# An antibody Fv against the Pam3 plug protein gp18

The surface this antibody covers runs from a largely hydrophobic patch of strands and loops, under the heavy chain, to an aspartate-rich loop, under the light chain. It belongs to the cyanophage baseplate Pam3 plug gp18 domain-containing protein. All structures and binding outcomes here are model predictions, and none comes from an assay.

Target sequence: MQEISLSPSLSQKVYVSLGGQNCAIKLHQRSTGFYIDLYVDDAAIMQGVLCLNCIYLVRYKYLGFKGDLIFVDTKGDADPVYDEIGTRFKLYYASSDEVGR

Starting heavy and light variable domains: VH: QVQLVQSGAEVKKPGASVKVSCRASGYTFNINPYSWVRQAPGQGLEWMGWILDFFGITDYSQKLQGRVTMTTDTSTNTVYMELRTLQSDDTAVYYCARSDNEDPDPHVFRRFEVWGQGTTVTVSS VL: DVVMTQSPLSLPVTLGQPASISCRSSQSLRNPYTYPTINWFQQGPGQSPRRLIYKTSNRESGVPDRFSGSGSGTDFTLKISRVEAEDVGVYYCMQSQESPHTFGGGTKVEIK

Predicted starting complex, target first:
Amino acid sequence: MQEISLSPSLSQKVYVSLGGQNCAIKLHQRSTGFYIDLYVDDAAIMQGVLCLNCIYLVRYKYLGFKGDLIFVDTKGDADPVYDEIGTRFKLYYASSDEVGR
Amino acid sequence: QVQLVQSGAEVKKPGASVKVSCRASGYTFNINPYSWVRQAPGQGLEWMGWILDFFGITDYSQKLQGRVTMTTDTSTNTVYMELRTLQSDDTAVYYCARSDNEDPDPHVFRRFEVWGQGTTVTVSS
Amino acid sequence: DVVMTQSPLSLPVTLGQPASISCRSSQSLRNPYTYPTINWFQQGPGQSPRRLIYKTSNRESGVPDRFSGSGSGTDFTLKISRVEAEDVGVYYCMQSQESPHTFGGGTKVEIK
């Protein structure tokens, strides 16, 4: 799996190549949780998805994303919060072979 | 249902090592933390650490840092805990436990936690 | 380390009556963006623990609604609205918010 480098921030956008896909990832903290948008070649794959610990983010093959994304709490079982993103709460890319879809 | 089956009881001498296995069955593969918890005779529960079953990412109790190693074998859905340099106060029942996180899809089964049956490790001279 | 202090250590109860177990953390577990990850477990004699409550107040699947959890900051409570014979055993609170994860000392519940 590939770790996606992030910073602790209320809002950020990162560009990264994942499984040969040119991705943009937007992250933002709201009062109700921490949220992700995913784009491939400027086309939205998903927007406004709630990030939960150890729960795959794309989940469905019909969305057209090769592989999947997952946030992991490296110290506990808490859901991601902006002030420990990239250190405690890490985002990973898993290839299609790794997720089995 | 998900079941966790642990390896059998072990008797060890001080200074030896023990490696306990925990095999998961009966679920669609997901990314889940496995915790190891031990219980000395007549005592409470003590957290040893945890491992993410797919990534092999670990976090260990500082008390046990340097003596404990947790690993996974994703091909067999098995988690291992190795405790080295055993002493008599390491005599305990060792449990593995797997937690699911709450899924945002309301149609997915509710989250639950599953425990193995425990493995008795006795350290005596 | 976050120390979890349980009280009482022993709780003799009467069938059909309410019971309450307290757990206090050595430091506040309050965060405006998250809920405390306080868990409650029951362990019968010679059995593995089973989780009753996670994230302070959420019941595990299959746990009767007579069990409830509450609390914030440093003070957390497990309540049983009407004790049944199957509720005997040792109850543990546990925080999984900070490493290392830490258990309370346990509360033995037994029928009078």

Numbering is sequential along each chain and follows no antibody scheme. Binder residues are marked heavy or light, and unmarked residues belong to the target. Each trial mutates the running best, initially the starting design.

## Heavy-chain loops and the Asp77 site

Trial 1 combines heavy p.Ile57Val / light p.Ser96Val. Heavy Ile57 rests against Tyr92, and light Ser96 hydrogen-bonds to Asp77. Compared with the running best, the pair produces equivalent predicted binding and is not kept. Heavy Val57 has no lasting contact, while light Val96 lies against Asp77 and bonds to it backbone to backbone. The serine hydroxyl therefore appears replaceable.

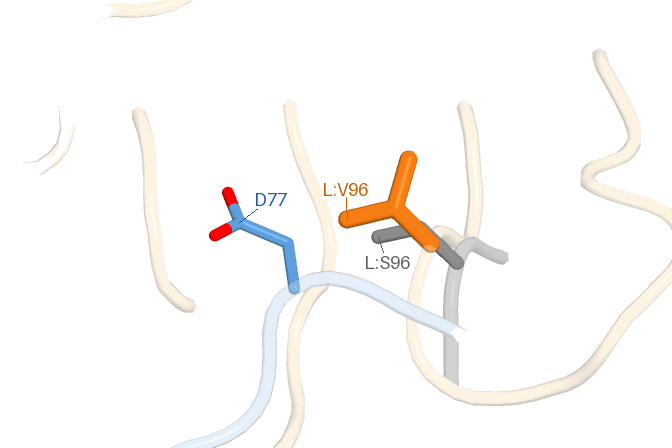
Light p.Ser96Val beside target Asp77, with the old side chain gray, the new one orange and the target blue, as in all close-ups. Throughout, dashed lines are the polar contacts of just the one model drawn; the discussion ignores those that don't recur across predictions.

Trial 2 takes heavy p.Ile57Val alone, removing one carbon from the side chain that meets Tyr92. The computed call is that binding is flat, and the running best stands. Valine only grazes Tyr92, while heavy Pro33 picks up Cys54. Close packing on this tyrosine seems to contribute little.

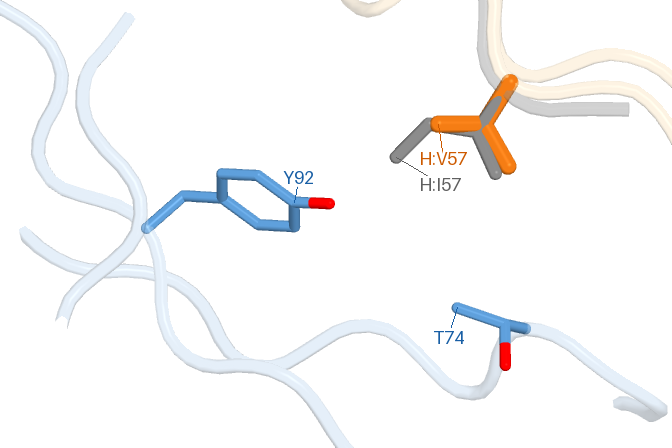
Heavy p.Ile57Val with target Thr74 and Tyr92.

Trial 3, heavy p.Pro104Asp, replaces a CDR3 proline that sits on Leu52 and Ile55. Predicted recognition of the target is intact, and the mutation is set aside. The aspartate holds no stable contact. Losing a hydrophobic contact at no evident cost suggests that the proline is not an anchor.

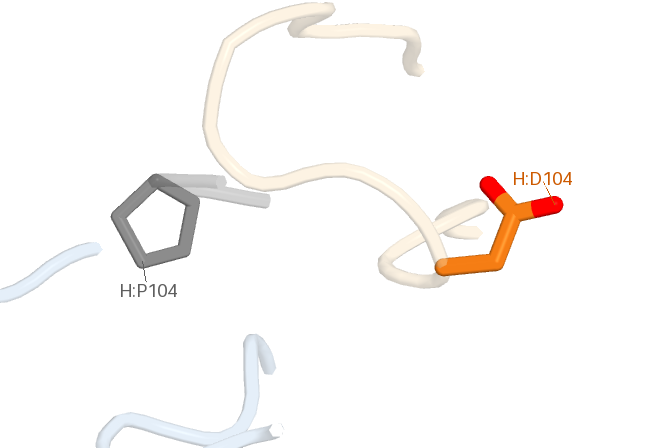
Heavy p.Pro104Asp, with the old binder laid onto the new pose and no target residue near enough to draw.

Trial 4 introduces heavy p.Ile57Ala / light p.Thr37Glu, at residues that touch Tyr92 and Asp77 respectively. The predicted verdict for binding is impairment, so both are dropped. The alanine loses Tyr92, and the glutamate lies against Asp77 and Ala78, bringing two negative charges together. Repulsion is a plausible cause, especially as valine is tolerated at heavy 57, but neither mutation is tested alone.

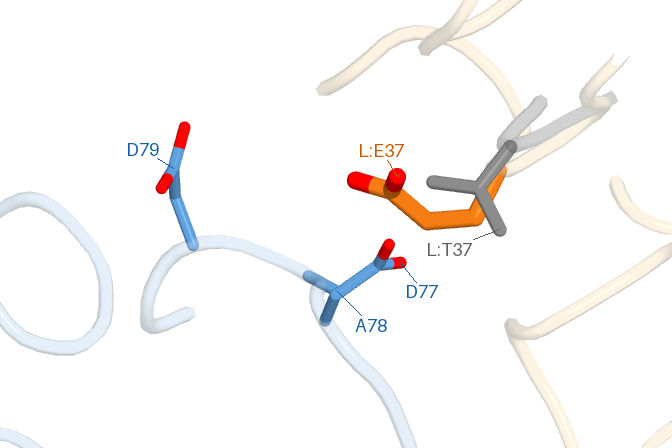
Light p.Thr37Glu with target Asp77, Ala78 and Asp79.

## Light CDR1 and the surface around Tyr82

Trial 5 is light p.Asn31Arg, where the asparagine has no consistent partner on the target. Benchmarked against the running best, the variant ranks higher for predicted binding and takes its place. The arginine forms a salt bridge with Glu84, though it also approaches the positive Arg88. Elsewhere, heavy Arg111 pairs with Asp79, light Pro32 meets Tyr82, and light Tyr33 gains Ser31 while losing Val81. A long, positive side chain probably suits this mostly acidic stretch.

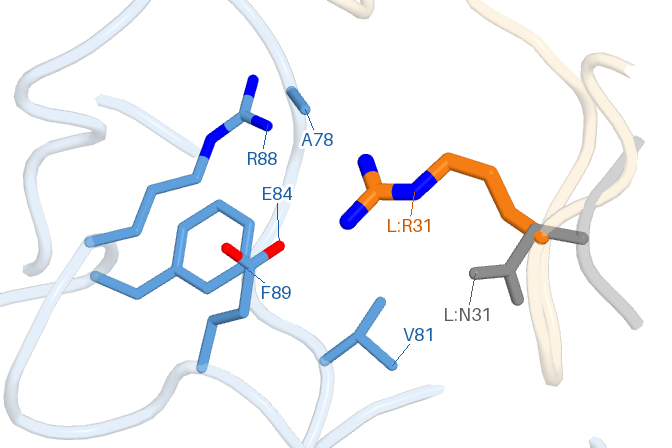
Light p.Asn31Arg with target Val81, Glu84, Arg88 and Phe89.

Trial 6 pairs light p.Tyr33Asn / p.Asn39Phe. The tyrosine covers Gln29, Arg30, Ser31 and Tyr82, whereas the asparagine only brushes Asp77. The pair is expected to weaken binding and is discarded. Light Asn33 reaches only Gly33, light Phe39 remains marginal, and heavy Arg111 loses its salt bridge. Removal of the broad aromatic contact is the likelier cause, although the pairing leaves this uncertain.

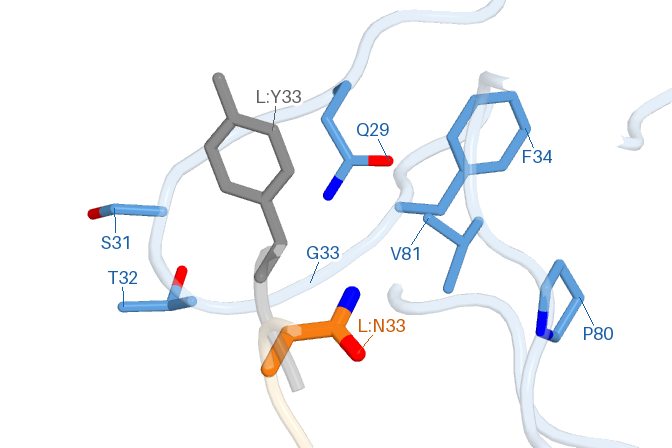
Light p.Tyr33Asn with target Gln29, Ser31, Gly33 and Val81.

Trial 7, light p.Arg31Lys, exchanges the arginine that pairs with Glu84 and lies near Arg88. The modelled result is equivalent binding, and arginine stays. Lysine forms salt bridges with Asp83 and Glu84, while light Pro32 leaves Tyr82. Positive charge and reach seem to matter more than the guanidinium group itself.

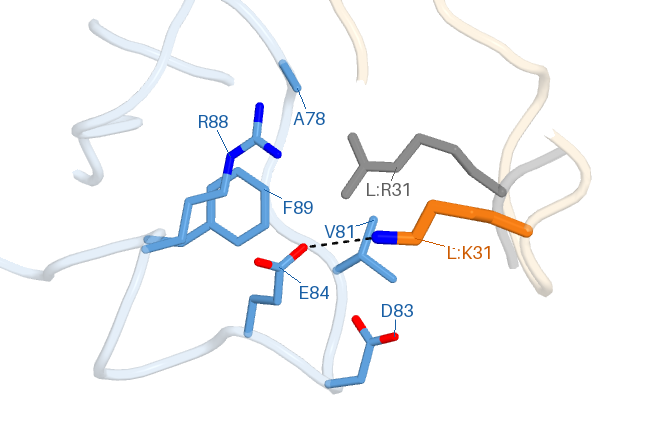
Light p.Arg31Lys with target Asp83, Glu84 and Arg88.

## The Ile55 and Tyr60 region and the CDR1 contacts

Trial 8 makes heavy p.Pro106Trp. The proline lies on Tyr60, and its backbone hydrogen-bonds to Arg59. Predicted binding comes out flat, so the running best is unchanged. Tryptophan keeps the Tyr60 contact without the hydrogen bond, and its much larger surface finds no further partner.

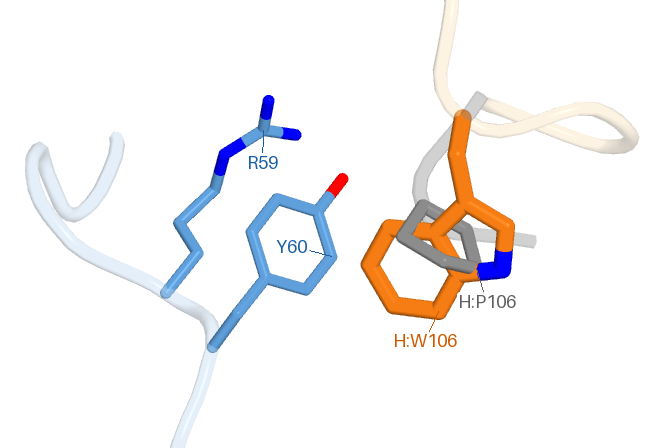
Heavy p.Pro106Trp with target Arg59 and Tyr60, the old binder laid onto the new pose.

Trial 9, heavy p.Phe109Trp, enlarges a ring that rests on Ile55. Recognition is preserved in the prediction, and the variant is not adopted. Tryptophan spreads across Leu52, Ile55 and Arg59. The site evidently has room, but the contacts do not explain why wider coverage brings no gain.

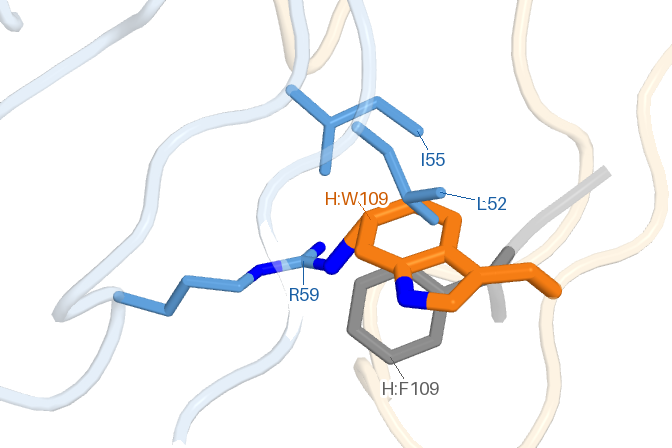
Heavy p.Phe109Trp with target Leu52, Ile55 and Arg59.

Trial 10 tries heavy p.Pro106Glu, again at the proline beside Arg59 and Tyr60. The computed verdict for binding is no change, and proline remains. Glutamate retains both the backbone hydrogen bond and the packing, but forms no salt bridge with Arg59. Nearby opposite charges do not necessarily pair.

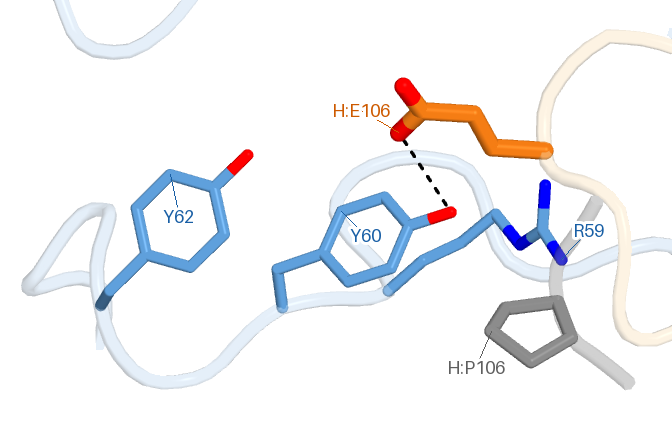
Heavy p.Pro106Glu with target Arg59, Tyr60 and Tyr62.

Trial 11, light p.Tyr33Phe, removes the hydroxyl from the ring covering Gln29, Arg30, Ser31 and Tyr82. The variant ranks level with the running best for predicted binding and is not carried forward. Phenylalanine keeps all those partners except Arg30. With trial 6, this suggests that the ring is the useful part.

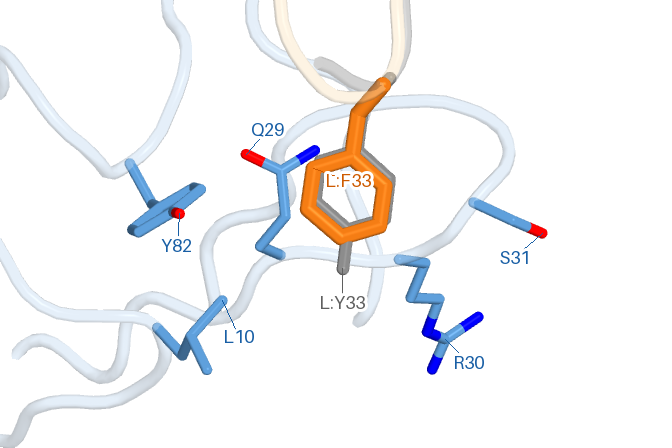
Light p.Tyr33Phe with target Gln29, Arg30, Ser31 and Tyr82.

Trial 12, heavy p.Phe109Tyr, adds a hydroxyl to the ring on Ile55. The expectation is that binding is unchanged, and phenylalanine is retained. Tyrosine contacts Leu52 instead, and light Arg31 picks up Phe89. The aromatic residues appear interchangeable at this position, despite their different footprints.

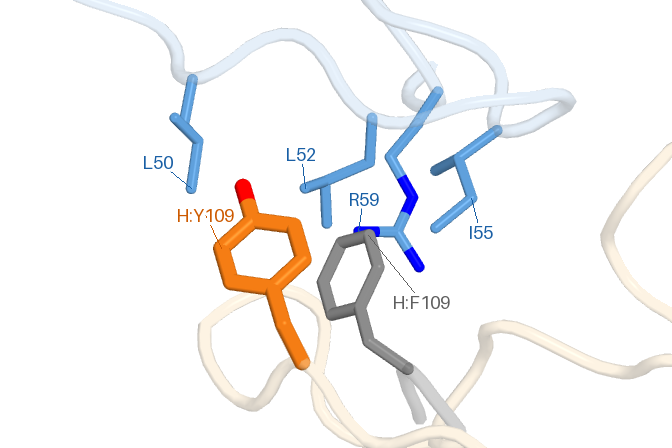
Heavy p.Phe109Tyr with target Leu52, Ile55 and Arg59.

Trial 13 combines heavy p.Pro106Lys / light p.Pro32His. The heavy proline meets Arg59 and Tyr60, and the light one meets Tyr82. Together the mutations produce predicted binding comparable to the running best, which stands. The lysine has no persistent contact, and the histidine only skims Val81 and Tyr82. Neither proline seems essential.

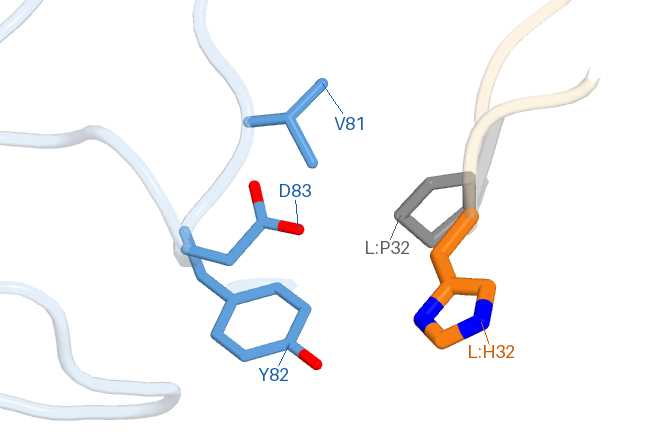
Light p.Pro32His with target Val81, Tyr82 and Asp83.

Trial 14 is heavy p.Asn30Leu, at an asparagine in faint contact with Tyr56. The prediction calls binding flat, and the mutation is left behind. Leucine settles against Met1 and Glu98, while heavy Leu52 loses Val72. The gain and the loss may offset each other.

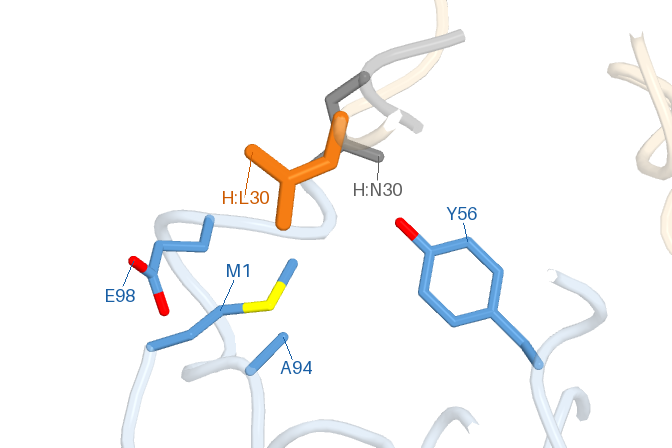
Heavy p.Asn30Leu with target Met1, Tyr56 and Glu98.

## The light chain around Lys75 and Asp77

Trial 15, light p.Thr37Ser, trims a methyl group from a threonine that now rests on Ala78. Predicted recognition is better, and this becomes the running best. Serine hydrogen-bonds to Asp77, perhaps because the unbranched side chain can aim its hydroxyl more freely. Other shifts may contribute: heavy Phe55 gains Ala94, heavy Ile57 meets Tyr92 and light Pro32 reaches Val81, although heavy Phe54 leaves Met1.

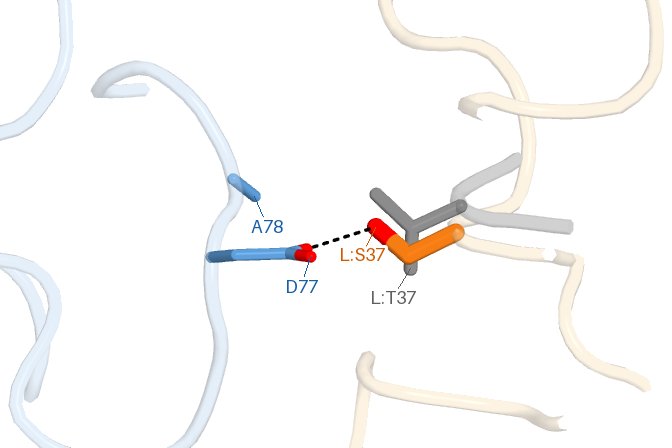
Light p.Thr37Ser with target Asp77 and Ala78.

Trial 16, light p.Ser96Gly, removes the side chain of a serine that holds Asp77 through both backbone and side-chain hydrogen bonds. The predicted verdict is severe impairment, and serine stays. Only the backbone bond survives, and heavy-chain packing on Cys54 and Ala94 is lost. Since valine is tolerated in trial 1, the missing hydroxyl is unlikely to be the whole explanation. Glycine may leave a gap against Asp77 or make the loop too flexible.

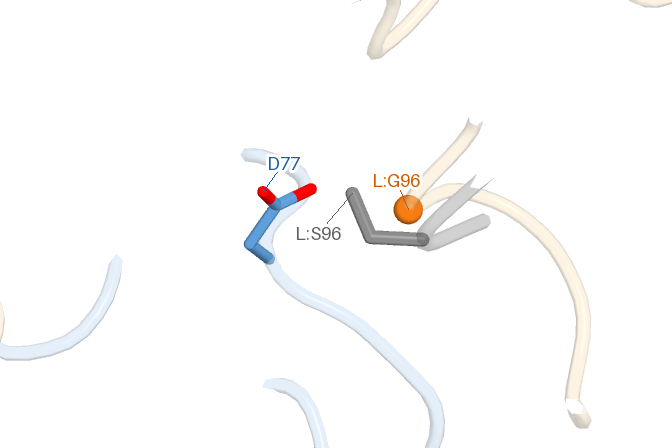
Light p.Ser96Gly with target Asp77.

Trial 17 joins light p.Tyr33Arg / p.Ser99Asn. The tyrosine lies across Gln29, Ser31, Val81 and Tyr82, and the serine scarcely reaches Lys75. Against the running best, the variant ranks lower for predicted binding and is dropped. The asparagine gains packing and a backbone hydrogen bond with Lys75, but the arginine keeps only Gln29, and heavy-chain packing shifts. Loss of the ring is again the likely cause, though it is not isolated.

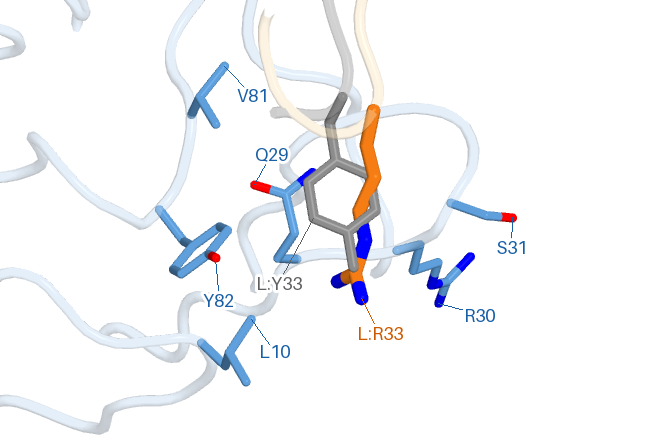
Light p.Tyr33Arg with target Gln29, Ser31, Val81 and Tyr82.

Trial 18 brings together heavy p.Phe29Ser / light p.Ser37Gln. The phenylalanine has no regular target contact, and the serine hydrogen-bonds to Asp77. The pair is predicted to strengthen binding and becomes the running best. Glutamine bonds to both the side chain and the backbone of Asp77 and rests on Ala78. Heavy Ser29 stays off the target, but its neighbor heavy Asn30 now bonds to the Glu98 backbone, and light Ser99 bonds to the Lys75 backbone. Glutamine offers the more direct explanation, yet the heavy mutation could help by reshaping its loop, so the credit cannot be assigned.

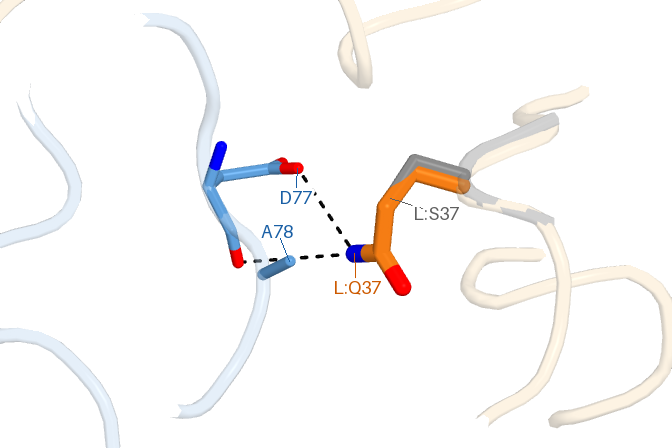
Light p.Ser37Gln with target Asp77 and Ala78.

## The whole interface

The design from trial 18 is the overall best. Its modelled interface is confident, and its predicted binding is far better than that of the start, from which it differs by heavy p.Phe29Ser / light p.Asn31Arg / light p.Thr37Gln.

Final sequences: VH: QVQLVQSGAEVKKPGASVKVSCRASGYTSNINPYSWVRQAPGQGLEWMGWILDFFGITDYSQKLQGRVTMTTDTSTNTVYMELRTLQSDDTAVYYCARSDNEDPDPHVFRRFEVWGQGTTVTVSS VL: DVVMTQSPLSLPVTLGQPASISCRSSQSLRRPYTYPQINWFQQGPGQSPRRLIYKTSNRESGVPDRFSGSGSGTDFTLKISRVEAEDVGVYYCMQSQESPHTFGGGTKVEIK

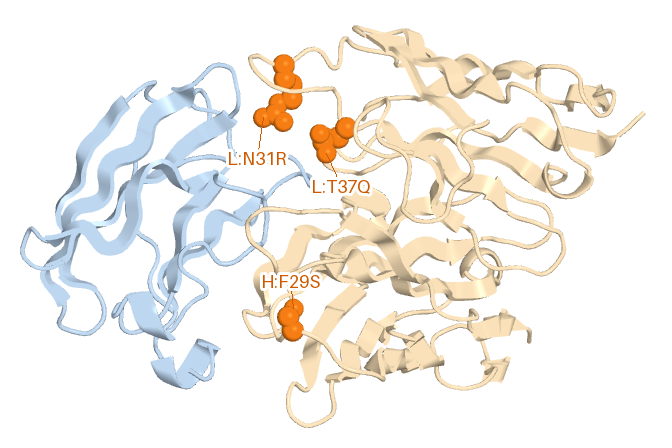
The final complex, with the target pale blue, the binder pale orange and side chains that differ from the start as orange spheres.

## What this target wants from a binder

The predictions favor neutral hydrogen-bond donors around Asp77. Light 37 does well with serine, and with glutamine in the best design. Light 96 appears to need a side chain, with serine or valine serving. Nearby, light Lys55 and heavy Arg111 pair with Asp79, though neither is tested by mutation.

Light CDR1 is favored with an aromatic ring at position 33, spanning Gln29, Ser31 and Tyr82, and with arginine or lysine at position 31. In the final model light Arg31 rests on Phe89 near Arg88 without its Glu84 salt bridge, so that particular pairing may not be the whole benefit.

On the heavy chain, Ile31, Trp50, Leu52 and Phe55 supply hydrophobic cover for the patch around Cys54, Ile70, Val72 and Thr74, and they too are untested. Heavy 30, 57, 104, 106 and 109 accept substitutions without predicted gain, so extra bulk there offers little.

The predictions argue most strongly against glycine at light 96. On the weaker evidence of paired mutations, they also disfavor a negative charge at light 37, beside Asp77, and the loss of the aromatic ring at light 33.